Interviewer: A tryptophan sits in a target loop beside a hydrophobic stretch of helix. What protein is this, and what faces it?

Designer: It is a DinB-like domain-containing protein from Bacteroidota, possibly a single domain, facing a nanobody. The structures and the effects on binding all come from prediction, so they are presumably sensible estimates, but none is a measurement.

Interviewer: The target sequence is: MTIAAVITDVSNTLIDTFSTIDTWFEKDGNLRAYRPVHNGWTIDEILEHIGLTNHYLLILIEKAATKAVANIQQADLANELANHTFQHEKLATIGQHQSFTWIRPEHMEPKGINASTEVRQQLKTQVQQCLHTLHRLSGGEGVLYKTTMSVNGLGKLNVYEYIYFLAQHGRRHITQMEKNEMAFHSVIK

The starting nanobody, numbered sequentially rather than by an antibody scheme, is: QVQLQESGGGSVQAGGSLTLSCAASGYTSNDIIIGWFRQAPGKENEGVAAIALSNGRTTYADSVKGRFTISRDNAKDTVYLRMNSLKPEDTAIYYCASSRMPFLTRDAYDYWGQGTQVTVSS

Predicted complex (target, then binder):
Amino acid sequence: MTIAAVITDVSNTLIDTFSTIDTWFEKDGNLRAYRPVHNGWTIDEILEHIGLTNHYLLILIEKAATKAVANIQQADLANELANHTFQHEKLATIGQHQSFTWIRPEHMEPKGINASTEVRQQLKTQVQQCLHTLHRLSGGEGVLYKTTMSVNGLGKLNVYEYIYFLAQHGRRHITQMEKNEMAFHSVIK
Amino acid sequence: QVQLQESGGGSVQAGGSLTLSCAASGYTSNDIIIGWFRQAPGKENEGVAAIALSNGRTTYADSVKGRFTISRDNAKDTVYLRMNSLKPEDTAIYYCASSRMPFLTRDAYDYWGQGTQVTVSS
């Protein structure tokens, strides 16, 4: 898979994921406020959590992008591109709502204080920043820096893999919101 | 600004134990993570363990699970790394570091201590 094909796949996954997430802001208010017993978060709280996680992931993504660009003058980019890999299968497992655990400090817990419209705009801004970073790295420069991601044994990720990770985290929470919707409809029947 | 100081390093025979301490000050809320990292000669810096000061949740590298325990004493502003069943492969300079991000990843950490040497002889 060429680096151009990787960048296109990451961009499409990002757009598709967050377009799907955006539809959840249009769901009925009673559904979005429903608190299921088994997972503890409402849909509105899940949406807030996605924005909180994206915020911190973007700090890491931007640091990695800056370091990748800084490596251009010392690297043989053509050789790095010829040997690049993309950990598609490992990263796709993040998109499943599975039992692996993140450290979740208190400031990453949703507090229910952000208005739904503010969270919706936050997500749109975050997606645009990811797309901007992909554009900045359109020559494949993002392969020039890798750092360890301790979540789920992923090992070292380049910048494109970090952005894909962000998208897959969003996808795992789509599955979580779908479970909330099923539970809600089971209660009101 | 956050300040970190490690202590408790030293030499021990394989199978022995050590406890490292990280004195942490200068943070304004409990919304930080303290992590331990290590760097062996000729190897990359790697994450060992981390603890969220807000709720005490922890994570561990696979290579140390079951042998190392990270803990906190918020009254003393200190994070501990209890290292049991030490192996020669654990020989490294150990650093504590702080972050606001929930990842055990070097780039997530903004403030770093000076490091303390741990040497495990066979």
């Amino acid at each position: 898979m060429t680096i151009a094909a990787v960048i296109t796949d990451v961009s499409n996954t990002l757009i598709d994921t967050f377009s799907t997430i955006d539809t959840w802001f249009e769901k009925d208010g009673n559904l979005r406020a429903y608190r299921p017993v088994h997972n503890g978060w409402t849909i509105d709280e899940i949406l807030e959590h996605i924005g909180l996680t994206n915020h911190y992931l973007l700090i890491l993504i931007e640091k990695a992008a800056t370091k990748a660009v800084a490596n251009i003058q010392q690297a043989d980019l053509a050789n790095e591109l010829a040997n690049h890999t993309f950990q598609h299968e490992k990263l796709a497992t993040i998109g499943q709502h599975q039992s692996f655990t993140w450290i979740r400090p208190e400031h990453m817990e949703p507090k229910g204080i952000n208005a739904s419209t503010e969270v919706r705009q936050q997500l749109k801004t975050q997606v645009q920043q990811c797309l901007h970073t992909l554009h900045r790295l359109s020559g494949g420069e993002g392969v020039l820096y890798k750092t360890t991601m301790s979540v789920n044994g992923l090992g070292k990720l380049n910048v494109y893999e970090y952005i894909y990770f962000l998208a897959q985290h969003g996808r795992r929470h789509i599955t979580q919101m779908e479970k909330n919707e099923m539970a809600f409809h089971s209660v009101i029947k | 600004q956050v300040q970190l100081q490690e202590s408790g390093g030293g030499s021990v025979q394989a199978g022995g134990s050590l406890t490292l301490s990280c004195a942490a000050s200068g943070y304004t809320s409990n919304d930080i993570i303290i992590g331990w990292f290590r760097q062996a000669p000729g190897k990359e810096n790697e994450g060992v363990a981390a603890i969220a000061l807000s709720n005490g949740r922890t994570t561990y590298a696979d290579s140390v699970k079951g042998r190392f325990t990270i803990s906190r004493d918020n009254a003393k502003d200190t994070v501990y790394l209890r290292m049991n069943s030490l192996k020669p492969e654990d020989t490294a300079i150990y650093y504590c570091a702080s972050s606001r991000m929930p990842f055990l990843t070097r780039d997530a950490y903004d403030y770093w201590g000076q490091g303390t040497q741990v040497t495990v002889s066979s």

Take D107Y, in the binder's CDR3. The aspartate forms a salt bridge with target K67 and hydrogen bonds with Y145, T147 and, through its backbone, K63.

Designer: The mutation is predicted to diminish binding sharply. No reliable pose emerges, so I can only infer that losing the charge and adding bulk disrupts this polar patch.

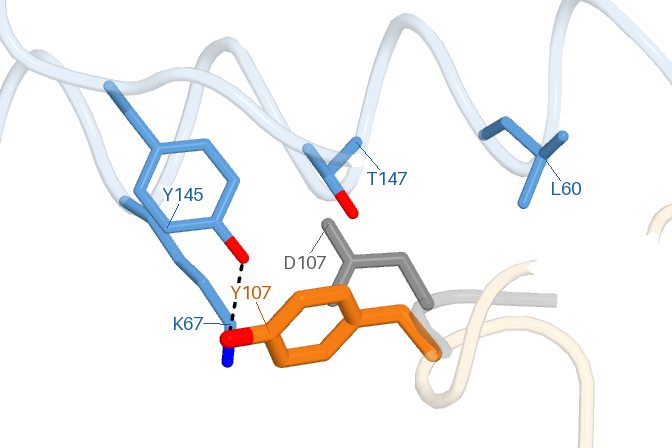
D107Y near target K67, Y145 and T147, with the old side chain gray, the new one orange and target residues blue. These views use one predicted model apiece and draw its polar contacts as dashes; a bond that most other predictions lack is treated as absent in the text.

Interviewer: And D107S, replacing that same aspartate with something small?

Designer: It is computed to be unfavorable, again with an uncertain pose. Serine is not bulky, which points to the missing charge.

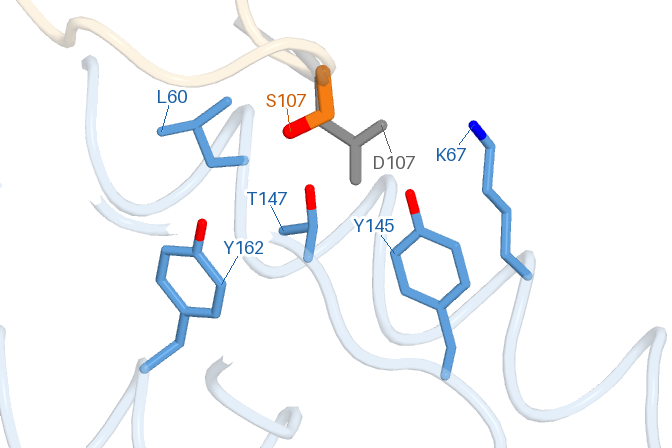
D107S beside target K67, Y145 and T147.

Interviewer: In CDR3, T105 rests against target T148 and hydrogen bonds to its backbone. What about T105I?

Designer: That is predicted to boost binding, and the mutation stays. Isoleucine meets target M149. This hydrophobic contact apparently outweighs the lost hydrogen bonds, including those from binder L104 to target S150 and binder D107 to target T147.

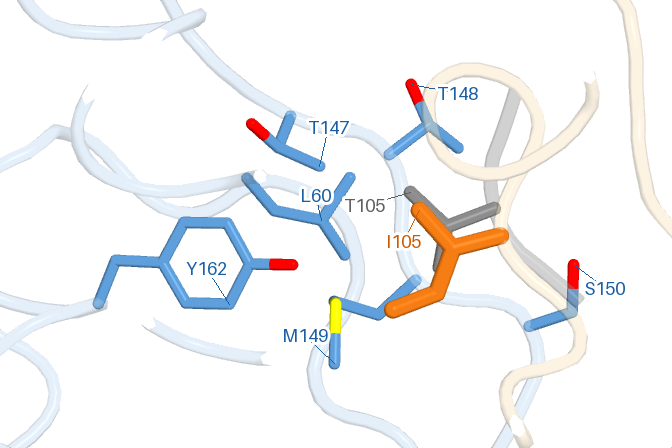
T105I with target T147, T148 and M149.

Interviewer: P102A changes a CDR3 proline nestled among target Y56, I103, P105 and M108.

Designer: The step is computed to be strongly unfavorable, and the binder cannot be placed reliably. The ring probably both fills that hollow and stiffens the loop.

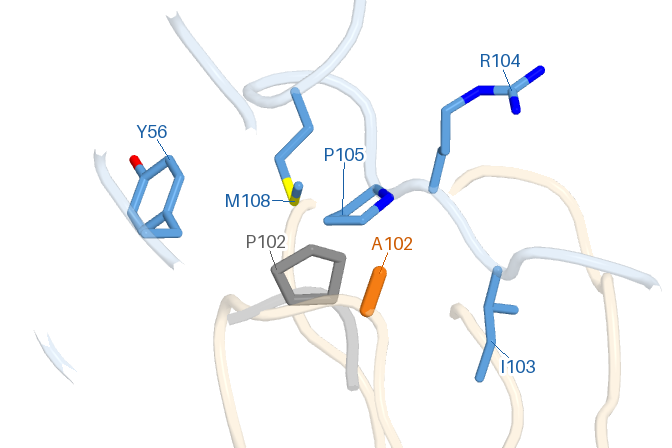
P102A among target Y56, I103, P105 and M108.

Interviewer: R57 in CDR2 forms a salt bridge with target E109 and hydrogen bonds to the backbone of R104, close to its positive side chain. What does R57S do?

Designer: It is computed to be favorable, so it joins T105I. Serine keeps the backbone hydrogen bond and the contact with target R104. Relieving the repulsion seems worth more than the salt bridge.

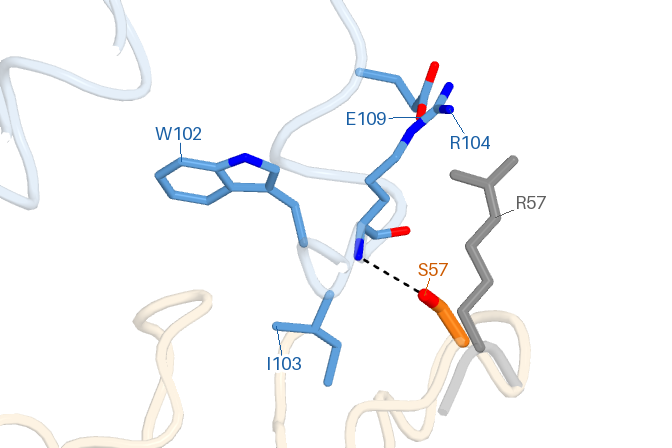
R57S near target R104 and E109.

Interviewer: Also in CDR2, A52 lies against target I103 and P105. A52V?

Designer: Predicted binding is essentially unchanged, so alanine remains. Valine touches the same residues while neighboring contacts reshuffle, with no apparent net gain.

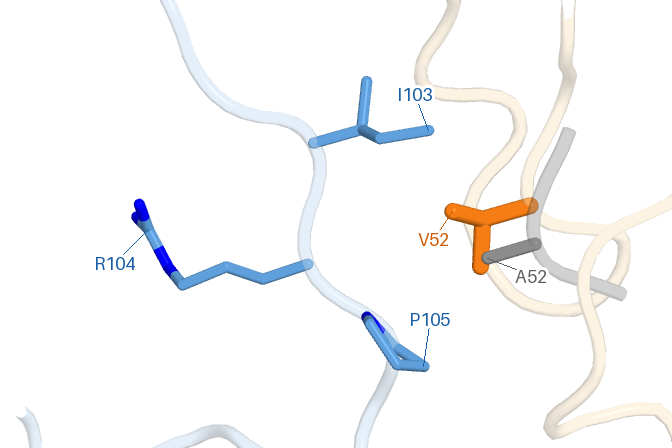
A52V against target I103 and P105.

Interviewer: L104 in CDR3 only grazes target T148, S150 and V151. How does L104F fare?

Designer: Against the best design so far, it is predicted to diminish binding. Phenylalanine contacts target S150 and V151 and makes a backbone hydrogen bond with S150. But framework residues A61 and D62 lose their contacts with that serine, perhaps the costlier side of the trade.

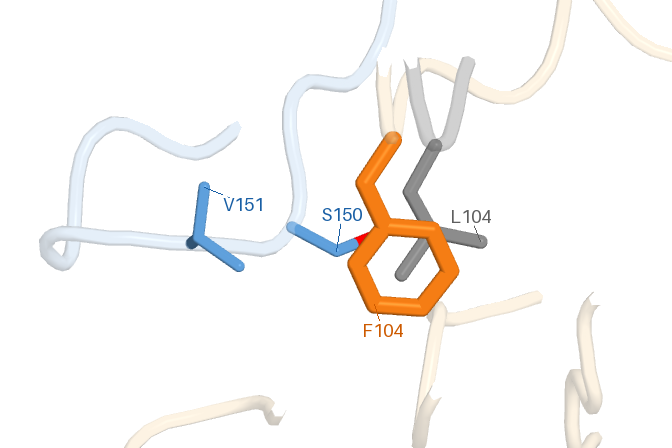
L104F beside target S150 and V151.

Interviewer: T59Q alters a CDR2 threonine that touches target I103 and hydrogen bonds to the backbone of T101.

Designer: A boost in binding is predicted, and the mutation is carried forward. Glutamine keeps the hydrogen bond and contacts target V151 instead of I103. Its length probably lets it span the two target loops.

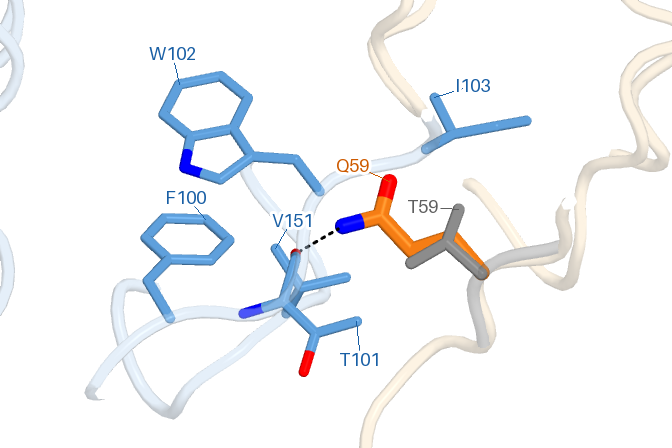
T59Q with target T101, I103 and V151.

Interviewer: Binder D107 still engages target K63, K67 and Y145. What about D107Q?

Designer: This is computed to be unfavorable. Glutamine retains the hydrogen bond to target Y145 but loses the salt bridge and the backbone bond to K63. Every replacement tried here removes the negative charge, which likely matters more than polarity alone.

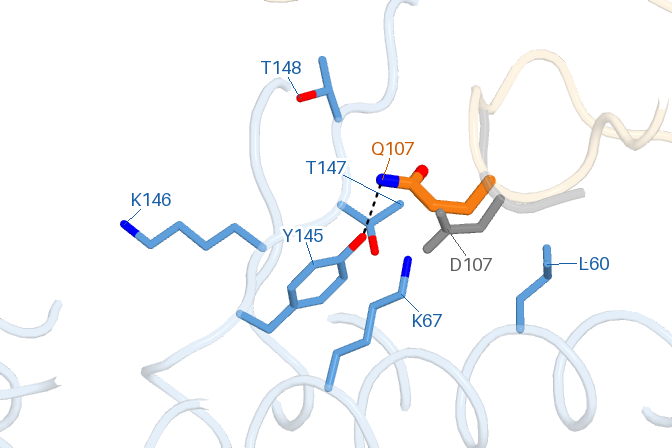
D107Q near target K67, Y145 and T147.

Interviewer: I105G removes the binder side chain that meets target M149.

Designer: The prediction is diminished binding. Glycine merely brushes target T148, and binder A61 and D62 lose contacts with target S150. Lost hydrophobic contact and a looser loop could both contribute.

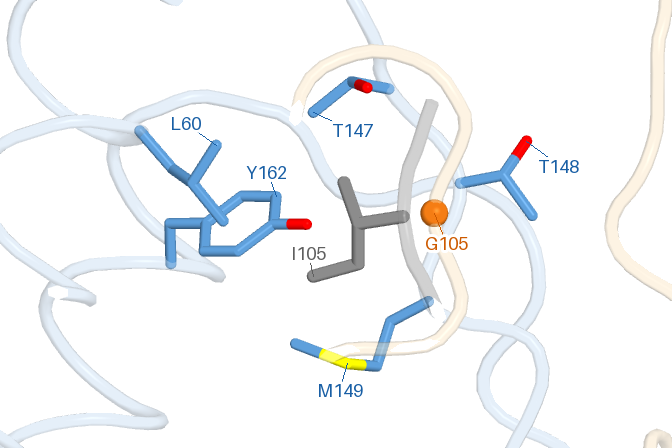
I105G with target T148 and M149.

Interviewer: In CDR1, D31 leans on target H107. What happens with D31H?

Designer: It is computed to be about neutral and is not kept. Histidine touches the same target residue.

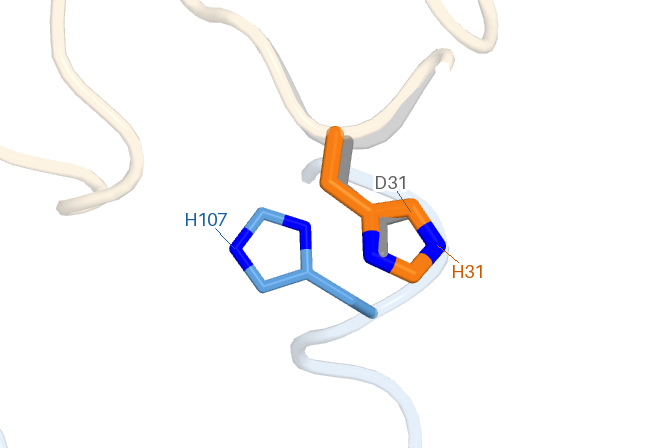
D31H next to target H107.

Interviewer: And D31N, at that same contact?

Designer: Again, no real change in binding is predicted, so aspartate stays. Asparagine also meets target H107, suggesting that this contact does not need a charge.

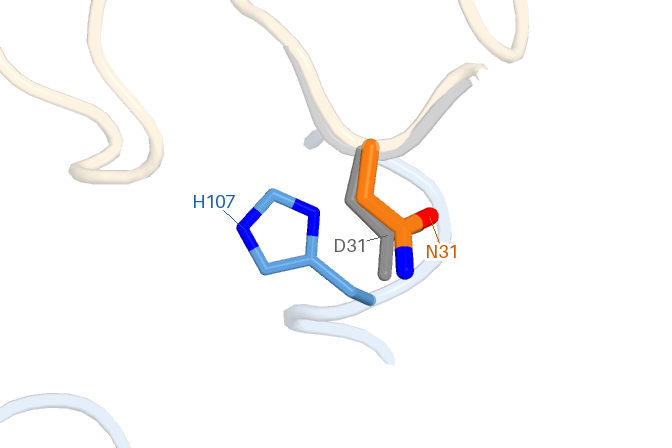
D31N next to target H107.

Interviewer: F103 in CDR3 sits among target Y56, L57, L60 and the tryptophan, W102. F103Y adds a hydroxyl.

Designer: That is predicted to diminish binding. Tyrosine keeps the helix contacts but loses target W102, and binder P102 loses target Y56. The hydroxyl presumably fits poorly in this hydrophobic pocket.

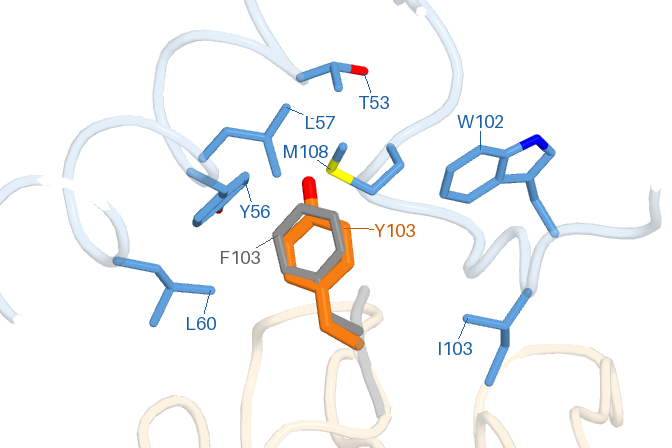
F103Y among target Y56, L57, L60 and W102.

Interviewer: Binder P102 now touches target Y56, P105 and M108. What about P102I?

Designer: It is computed to be highly unfavorable. Isoleucine contacts target W102, I103, P105 and M108, but both it and binder F103 lose Y56. Hydrophobicity alone seems unable to replace proline's shape.

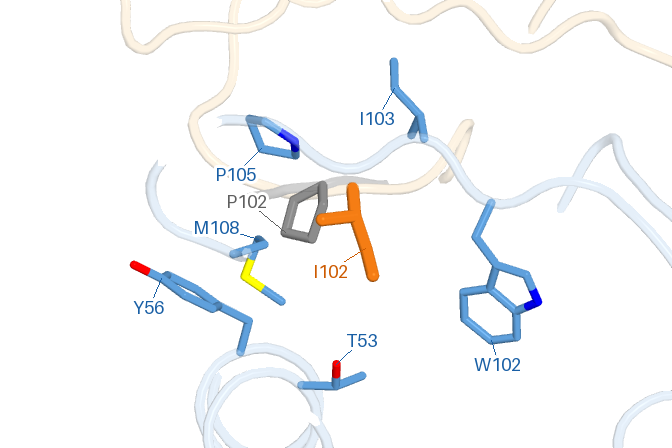
P102I with target Y56, W102, P105 and M108.

Interviewer: P102E puts a charge in place of that same proline.

Designer: Binding is predicted to diminish greatly. Glutamate gains a salt bridge with target R104, a hydrogen bond to T53 and contact with W102, but proline's contacts disappear and CDR2 loses some of its own. All these substitutions suggest that the ring itself matters.

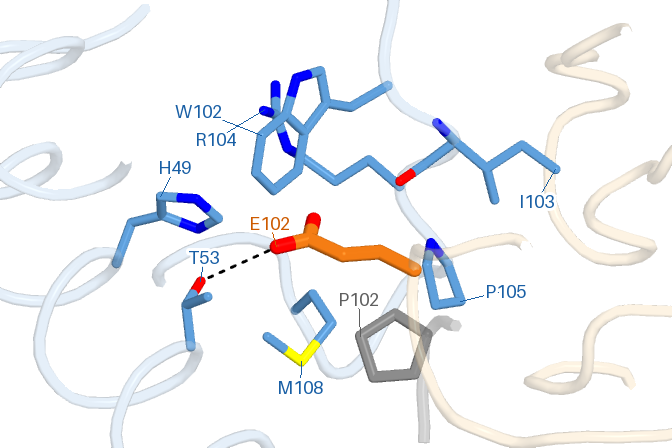
P102E near target T53, W102 and R104.

Interviewer: I105F enlarges the binder residue against target M149.

Designer: The computed effect is unfavorable, although phenylalanine reaches target L60, Y162 and F165 as well as M149. The contacts do not explain this well; the ring may simply be too large to sit comfortably.

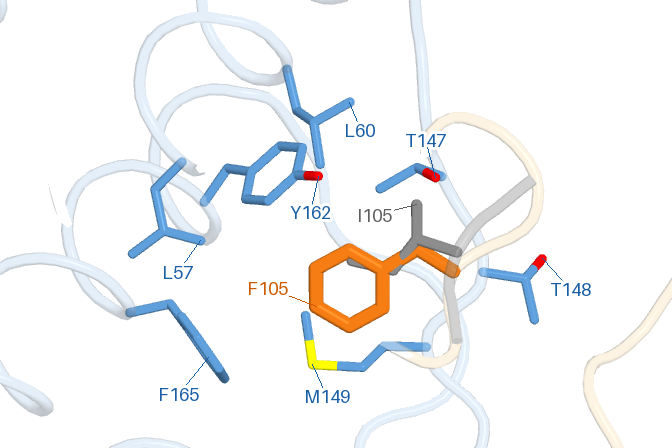
I105F among target L60, M149, Y162 and F165.

Interviewer: I51 in CDR2 hardly reaches target I103. I51E?

Designer: It is computed to make little difference and is not adopted. Glutamate is just as marginal to the interface.

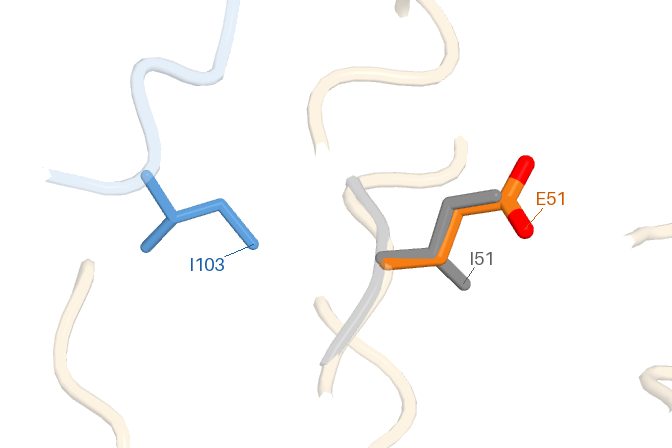
I51E near target I103.

Interviewer: Which design comes out best overall?

Designer: The one carrying R57S/T59Q/T105I. It is predicted to bind far better than the start, with a confidently modelled interface.

Its sequence is: QVQLQESGGGSVQAGGSLTLSCAASGYTSNDIIIGWFRQAPGKENEGVAAIALSNGSTQYADSVKGRFTISRDNAKDTVYLRMNSLKPEDTAIYYCASSRMPFLIRDAYDYWGQGTQVTVSS

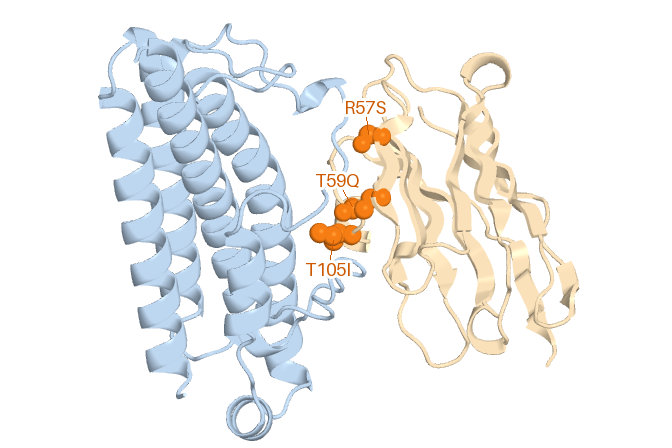
The final complex, with the target pale blue, the binder pale orange and the changed side chains as orange spheres.

Interviewer: What does this target want from a binder?

Designer: The predictions favor a hydrophobic CDR3 core: binder M101, P102 and F103 against the helix bearing target Y56 and L60, with the phenylalanine reaching W102. Binder position 105 suits a medium-sized hydrophobic side chain against target M149, and position 107 an aspartate facing target K67 and Y145. In CDR2, they favor a small, neutral hydrogen-bonding residue at 57 and glutamine at 59, both engaging the target's backbone. Binder positions 31, 51 and 52 tolerate the changes tried.

On the binder, the predictions argue against replacing P102, neutralizing D107, adding a hydroxyl at 103, placing phenylalanine at 104 or 105, stripping the side chain from 105, or setting a positive charge beside target R104. Extra contacts alone do not guarantee better predicted binding.